The target is an aryl sulfotransferase from a Dehalococcoidia bacterium, and the sequence shown may be a single domain of it. Its site is a short stretch of strand flanked by loops rich in acidic residues, and the binder is a 125-residue nanobody. All structures and binding effects here are computed, not measured.

Target sequence: MGDSMGRSIHHPVGLIHNSPSSTFNGYTLFSTNGGNHATMIDNLGRVVHRWNYDGGIVYAYLLPNGNLLARTKPPGDVEIVKDLGGSSASLIEMDWDSEIVWEYKDPMLHHDYARLPNGNTSALLFKELDEEISQQVKGGHPKEDDPKRILGDVIREITEDGETVNEWEIYKELDFEEDVICPLEHRREWTHANCLNLMPNGDFLISFRNISTVGIISRETGEFLWKWGPGNVFHQHHPTVWKMGTY

Starting binder: AVQLQASGGGFVQPGGSLRLSCAASGFTFIIAGYGWFRQAPGKEREFVSAILWSSGNTYYADSVKGRFTISRDNSKNTVYLQMNSLRAEDTATYYCAAAVTWTRRQFEPRLYNYWGQGTQVTVSS

The predicted pose of the binder on its target:
Amino acid sequence: MGDSMGRSIHHPVGLIHNSPSSTFNGYTLFSTNGGNHATMIDNLGRVVHRWNYDGGIVYAYLLPNGNLLARTKPPGDVEIVKDLGGSSASLIEMDWDSEIVWEYKDPMLHHDYARLPNGNTSALLFKELDEEISQQVKGGHPKEDDPKRILGDVIREITEDGETVNEWEIYKELDFEEDVICPLEHRREWTHANCLNLMPNGDFLISFRNISTVGIISRETGEFLWKWGPGNVFHQHHPTVWKMGTY
Amino acid sequence: AVQLQASGGGFVQPGGSLRLSCAASGFTFIIAGYGWFRQAPGKEREFVSAILWSSGNTYYADSVKGRFTISRDNSKNTVYLQMNSLRAEDTATYYCAAAVTWTRRQFEPRLYNYWGQGTQVTVSS
Repeated sequence: MGDSMGRSIHHPVGLIHNSPSSTFNGYTLFSTNGGNHATMIDNLGRVVHRWNYDGGIVYAYLLPNGNLLARTKPPGDVEIVKDLGGSSASLIEMDWDSEIVWEYKDPMLHHDYARLPNGNTSALLFKELDEEISQQVKGGHPKEDDPKRILGDVIREITEDGETVNEWEIYKELDFEEDVICPLEHRREWTHANCLNLMPNGDFLISFRNISTVGIISRETGEFLWKWGPGNVFHQHHPTVWKMGTY
Repeated sequence: AVQLQASGGGFVQPGGSLRLSCAASGFTFIIAGYGWFRQAPGKEREFVSAILWSSGNTYYADSVKGRFTISRDNSKNTVYLQMNSLRAEDTATYYCAAAVTWTRRQFEPRLYNYWGQGTQVTVSS
């Protein structure tokens, strides 16, 4: 139901779900939640290609080499991420024939990722925060079953061989007084990052639903270079400007 | 952590068959795939077979293709290697391994994060 909280911003025929939209060469790529397909259509709406994967193609975009980079259905039997929006069991890369050429599994993966020019992949992951940190996080809508340890976000850079070369622990760069969970959100997650893009210089352009914030994070230092967020007037949880832009 | 327990080795005559088992325990939900490797005395560890866990797709070294079959039992987190038409050159210590990442180069031992203890297969008259 995350889509029901935001406004649709695209034309009636071309409703783009969570799939990356490719506007170059006049093609559109889309997938559906719970579905096993990614479908490419031309400007006349004709299907020109379809990828299939039984583990789910929940969100996907094309790489320059023509392969599909996608995230899959949520992991089963992992309680800490159960029912969290955007949760995924893995990232996969598939060729034109839907053969898997790369897969990275981690139950904390969620929402978005970016392939770097050097072949590495940067990905969003949930991170369970210490109880001490969790108690200092302000805001949200209290509930009886709120966890003692809430989730924050990290960006992880992964080599093609699956080795972690760096992690940006975003929650360590936040301010307890300024970065307050939106009153409409549960106290299960501090930030709920939902979009991750690379700036031309390689820095991260990222959005956070639960604190209604857009930021630029230095890939080199891990610090926010720029941050625009709530003064109680910015309540858009899924800013779509990031996904309507060109790649 | 992931622990791997390989078993099923033994002595067999040329042309015979053996089935190796590799039982995985621990954080197995992070494993993208499993592989079998072998090492004969005086030789480097070489790739035998691999299976991508998510799809069940299988991969084989040319030297064993058509004779060996890798398979899985998802309910037991167990990988098998059925070895048929065994030859003297198949004599080696066989190791199972698990990887958190799957790539096109899944024949390389360095891509595997967890290794079982070996099980000896000896093919001789």

Numbering is sequential along each chain and follows no antibody scheme. In the starting model, the binder's CDR3 loop makes backbone hydrogen bonds to target V101 and E103 on the strand, and salt bridges to target E160 and D161. CDR2 meets target Y53 and I100, while CDR1 meets target K105 and P107. Each mutant is made from the template, meaning the best design so far, and compared with it.

Following L52I and S54T in CDR2, how does the binder compare with the template?

Result: It is predicted to bind far worse. In the template, binder L52 rests against target I100, and binder S54 lies against target Y53 and hydrogen-bonds to it. The mutant has no reliable placement. Both new side chains branch next to the backbone, which may crowd the loop, but their effects cannot be separated.

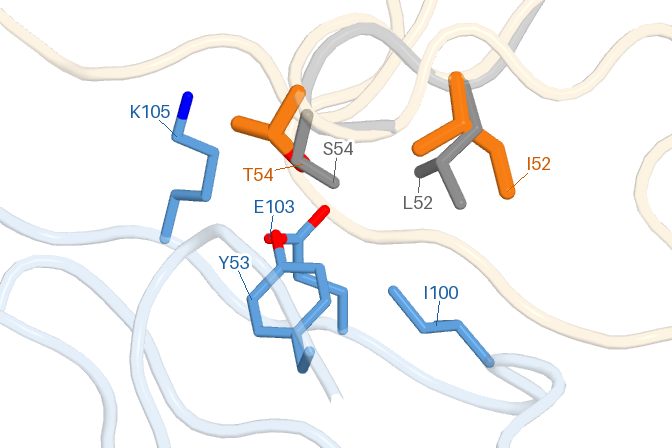
L52I and S54T laid onto the template's pose, with old side chains gray, new ones orange and target Y53, I100, E103 and K105 blue. Each close-up shows one of several predicted models, with close polar atoms joined by dashes; only those that persist from model to model count as bonds in the text.

How does the W102F mutant in CDR3 compare with the template in affinity?

Result: Its predicted affinity falls short. Binder W102 pairs its backbone with that of target E103, and with phenylalanine the binding arrangement becomes uncertain. Phenylalanine has the same backbone groups, so the larger tryptophan ring may help hold the loop where it can pair.

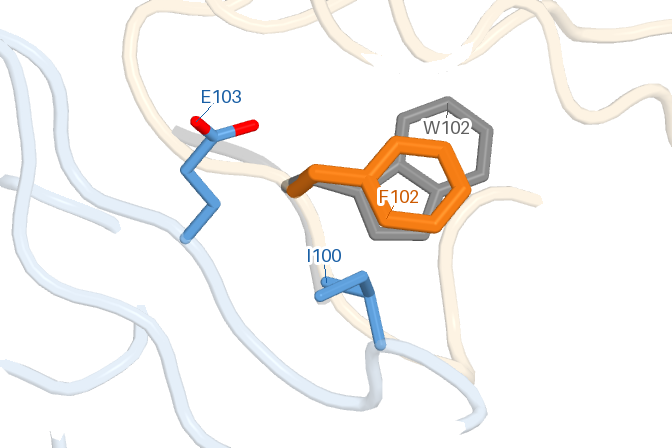
W102F beside target I100 and E103.

Will W102V with R104I let the binder engage the target more strongly?

Result: No, the prediction is for much weaker binding. Binder W102 and R104 make backbone hydrogen bonds to target E103 and V101 respectively, and R104 also leans on that valine. Valine and isoleucine generally suit strands, yet this mutant cannot be placed with confidence, which suggests that strand preference alone is not enough.

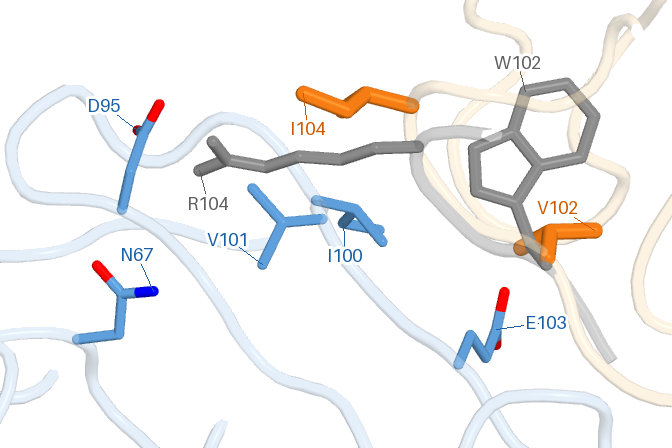
W102V and R104I near target D95, I100, V101 and E103.

Should the T103L mutant in CDR3 bind worse than the template, or at least as well?

Result: It is expected to bind far worse. Binder T103 only grazes target V101, W102, E160 and D161, and no dependable complex emerges with leucine. Such light contacts do not explain the loss, though a larger nonpolar group may fit poorly between the strand and the acidic loop.

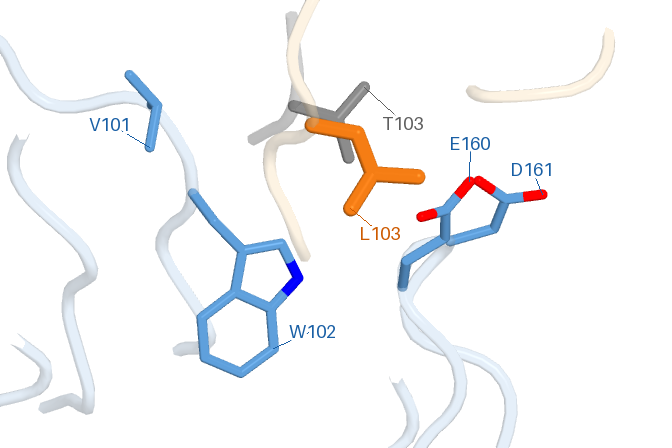
T103L laid onto the template's pose, with target V101, W102, E160 and D161.

Is binding worse or better with R104F?

Result: Far worse, as modelled. The contact and backbone bond between binder R104 and target V101 give way to an uncertain fit. A rigid ring may be a poor replacement for a flexible, positively charged chain at this acidic site.

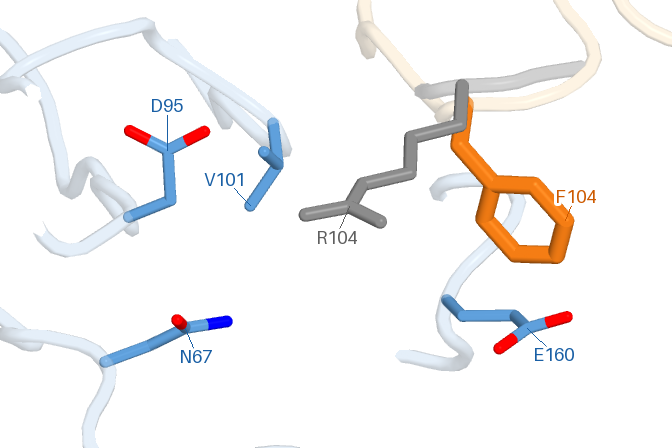
R104F laid onto the template's pose, with target N67, D95, V101 and E160.

After W102R and R104M, how does binding compare with that of the template?

Result: Computed binding is much worse. Both positions pair with the target strand in the template, at target E103 and V101, and the mutant has no trustworthy pose. An arginine elsewhere in the loop preserves the net charge, so charge alone seems insufficient.

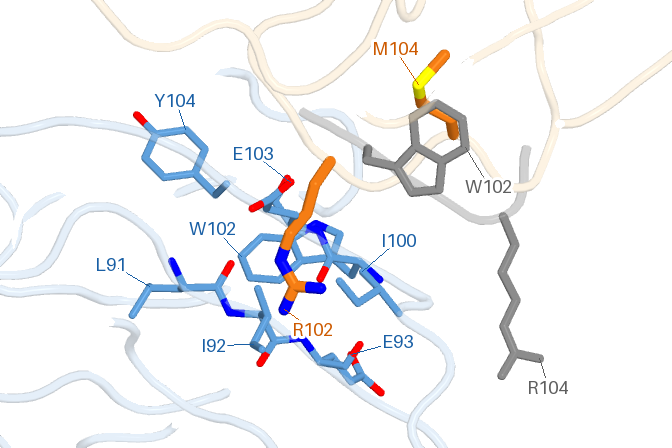
W102R and R104M laid onto the template's pose, with target residues including E93, I100, W102 and E103.

How does the mutant carrying R105G and R110S in CDR3 measure up in affinity?

Result: It is predicted to fall far short of the template. Binder R105 forms salt bridges with target E160 and D161, and binder R110 with target D161. Neither glycine nor serine can pair with a charge in this way, and the mutant's position is unresolved. Lost attraction is a plausible cause, although glycine may also loosen the loop.

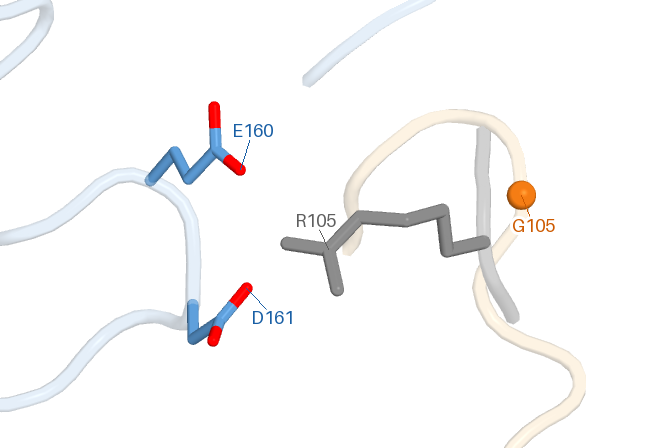
R105G laid onto the template's pose, beside target E160 and D161.

Will R104M alone let the binder hold the target more strongly?

Result: No, far less strongly in the model. Methionine is long and flexible and could in principle lie against target V101 as arginine does, but no convincing complex results. Since phenylalanine also fares badly, the arginine's charged tip probably matters, although its template contacts do not show why.

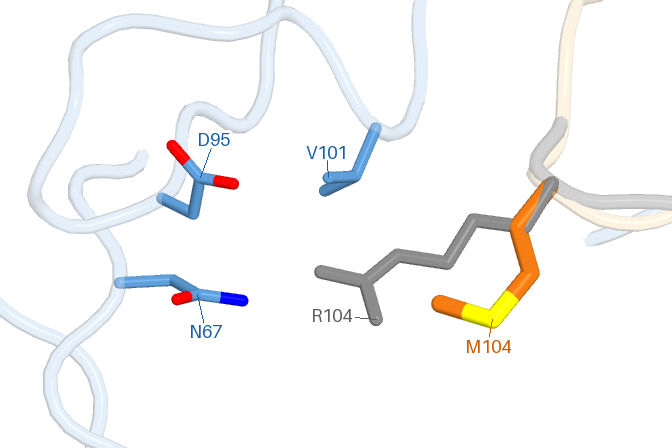
R104M laid onto the template's pose, with target N67, D95 and V101.

Should the mutant with L52K and R105M bind worse than the template, or not?

Result: It is predicted to bind far worse, and its contacts cannot be read reliably. L52K puts a charge where leucine meets the nonpolar target I100, while R105M removes the charge that pairs with target E160 and D161. Either mismatch could be responsible. The starting design is still the template.

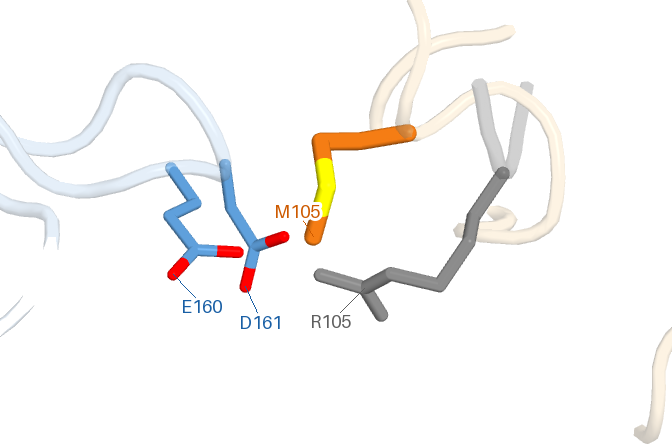
R105M beside target E160 and D161.

Is binding worse or better with S55N in CDR2?

Result: Better, by prediction. Binder S55 has no consistent contact with the target, whereas asparagine just reaches target I100. So faint a touch hardly explains the gain, and the asparagine may instead favor a useful loop shape. S55N is carried into the template.

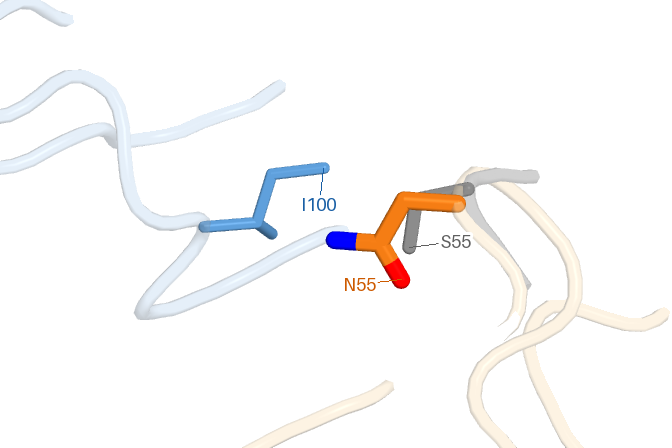
S55N beside target I100.

Following I30S in CDR1 and V100N in CDR3, how does the binder compare with the template?

Result: It is predicted to bind better. Binder I30 sits against target P107, while the smaller serine only brushes target K105 and P107. Binder N100 keeps the backbone bond that valine makes to target K105. Elsewhere, binder F27 gains contact with target P107 and binder F29 with target D77, suggesting that CDR1 settles differently. Neither substitution can take sole credit, and both join the template.

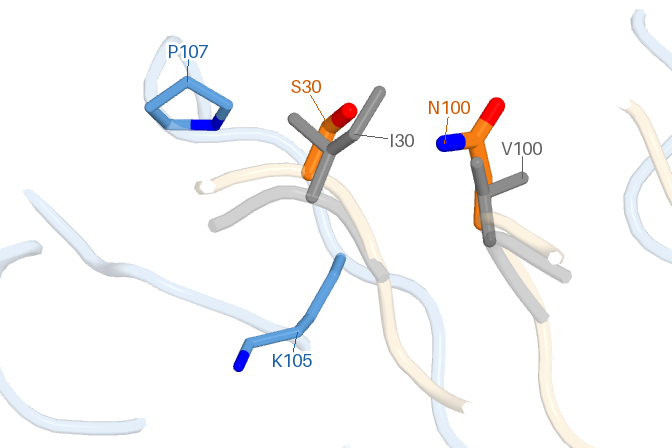
I30S and V100N with target K105 and P107.

How does the A32V mutant in CDR1 compare with this template in affinity?

Result: It falls short in computed affinity. Binder A32 touches target K105, and valine reaches target E103 as well. Binder F29 gains contact with target P75 and a backbone hydrogen bond to target K105, and binder R105 regains a salt bridge to target E160 that the current template lacks. These additions do not explain the decline, though the branched side chain may strain the fit. Alanine stays.

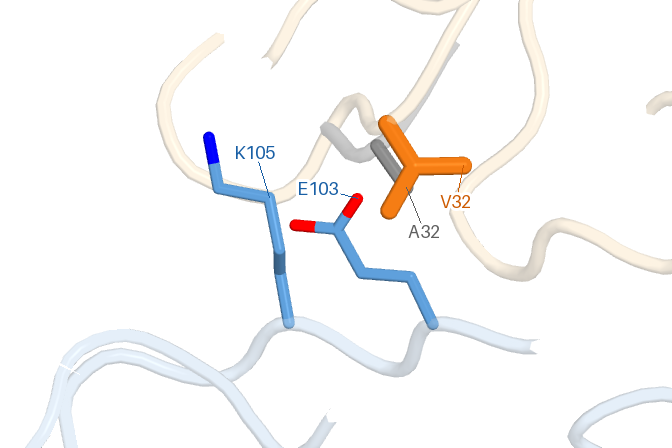
A32V beside target E103 and K105.

Will T101V in CDR3 let the binder engage the target more strongly?

Result: Yes, more strongly in the model. Threonine and valine both nestle against target W102, D161 and G162, and binder S54 loses its packing against target Y53 in the mutant. Valine keeps the branched shape while trading a hydroxyl for a methyl, which probably suits the target's tryptophan ring better. T101V is carried forward.

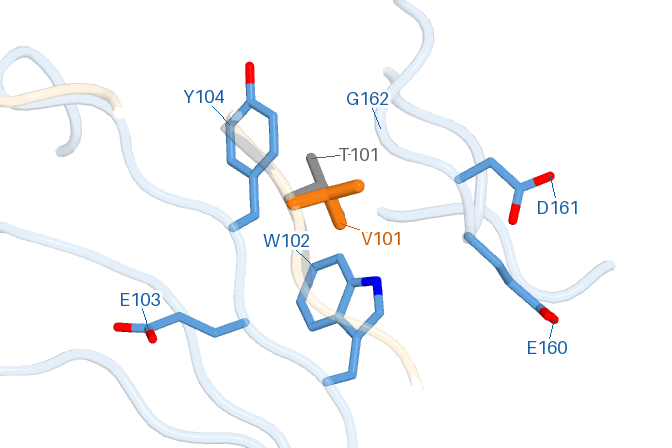
T101V with target residues including W102, Y104, D161 and G162.

Should the mutant with R104I and L111T in CDR3 bind worse than the template, or at least as well?

Result: It is expected to bind far worse. Binder R104 lies against target V101 and binder L111 against target D161, and the mutant has no clear docking arrangement. The loss fits the earlier nonpolar replacements of R104, but the shorter side chain at position 111 may contribute.

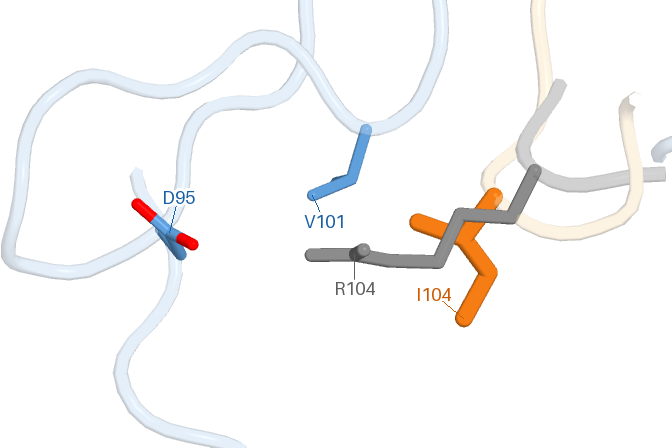
R104I beside target D95 and V101.

Is binding worse or better with V101Q and L111Y?

Result: Much worse, as computed. Binder V101 fits against target W102, D161 and G162, and binder L111 shares the contact with target D161. With both enlarged, the binder cannot be positioned reliably. Crowding at the acidic loop is a reasonable guess, though neither substitution is tested alone.

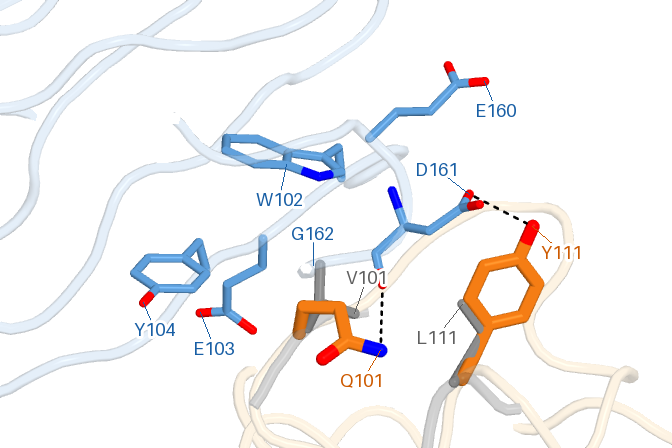
V101Q and L111Y near target W102, E160, D161 and G162.

After A32S, how does binding compare with that of the template?

Result: It is predicted to be comparable. Serine keeps alanine's contact with target K105, and also touches and hydrogen-bonds to target E103. The new bond may only repay the cost of taking water away from the polar groups. The template keeps alanine.

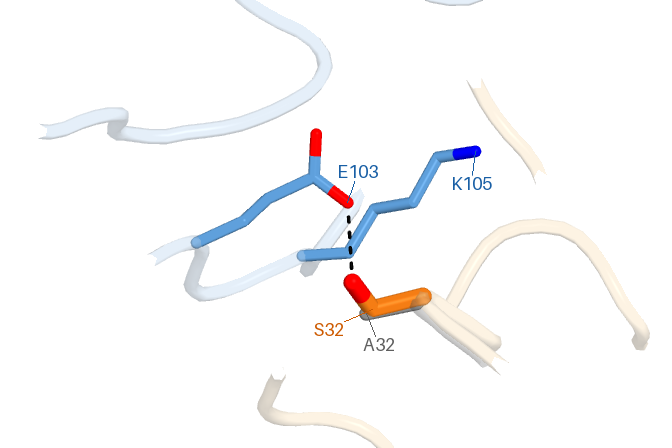
A32S beside target E103 and K105.

How does the mutant with S54D and V101G compare in affinity?

Result: Its predicted affinity falls far short of the template's, and its pose is uncertain. Binder S54 hydrogen-bonds to target Y53 and E103, so aspartate would bring a negative charge close to that glutamate. Glycine removes the side chain resting on target W102, D161 and G162. Repulsion, lost packing or both could be the cause.

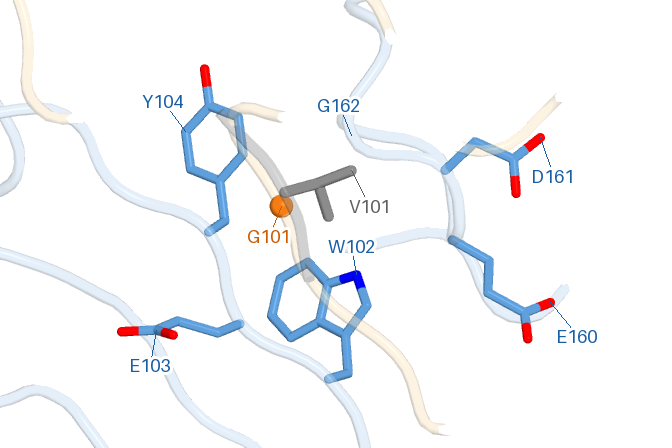
V101G with target residues including W102, D161 and G162.

The best design overall carries I30S, S55N, V100N and T101V. It is predicted to bind far better than the starting binder, and its interface is modelled with confidence.

Final binder: AVQLQASGGGFVQPGGSLRLSCAASGFTFSIAGYGWFRQAPGKEREFVSAILWSNGNTYYADSVKGRFTISRDNSKNTVYLQMNSLRAEDTATYYCAAANVWTRRQFEPRLYNYWGQGTQVTVSS

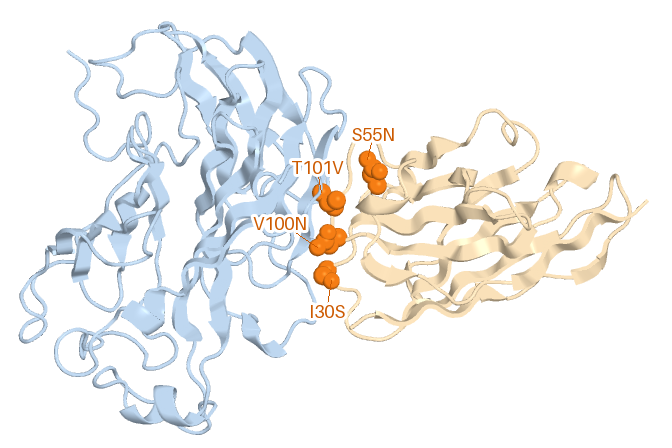
The whole final complex, with the target pale blue, the binder pale orange and the side chains that differ from the start as orange spheres.

Against this target, the predictions favor a CDR3 that runs along the strand, with the backbones of binder N100 and W102 bonded to target K105 and E103. Side chains still appear to matter there: tryptophan is preferred to phenylalanine at binder position 102, and arginine to phenylalanine or methionine at 104, beside target V101. Binder position 101 does best with a compact, nonpolar valine against target W102. Binder R105 and R110 supply positive charge to target D161, with L111 alongside, though these are changed only in double mutants and their separate worth is unknown.

Around that core, the favored design sets the rings of binder F27 and F29 on target P107, with F29 also reaching target D77 and V78. It has serine at binder position 30, a small alanine at 32 (serine does about as well), and asparagine at 55. Binder L52 offers a nonpolar surface to target I100, and binder S54 a hydrogen-bonding partner to target Y53 and E103. The predictions argue against stripping the CDR3 arginines, replacing binder W102, or adding bulk such as leucine at binder position 103 or valine at 32, even when a substitution brings extra contacts.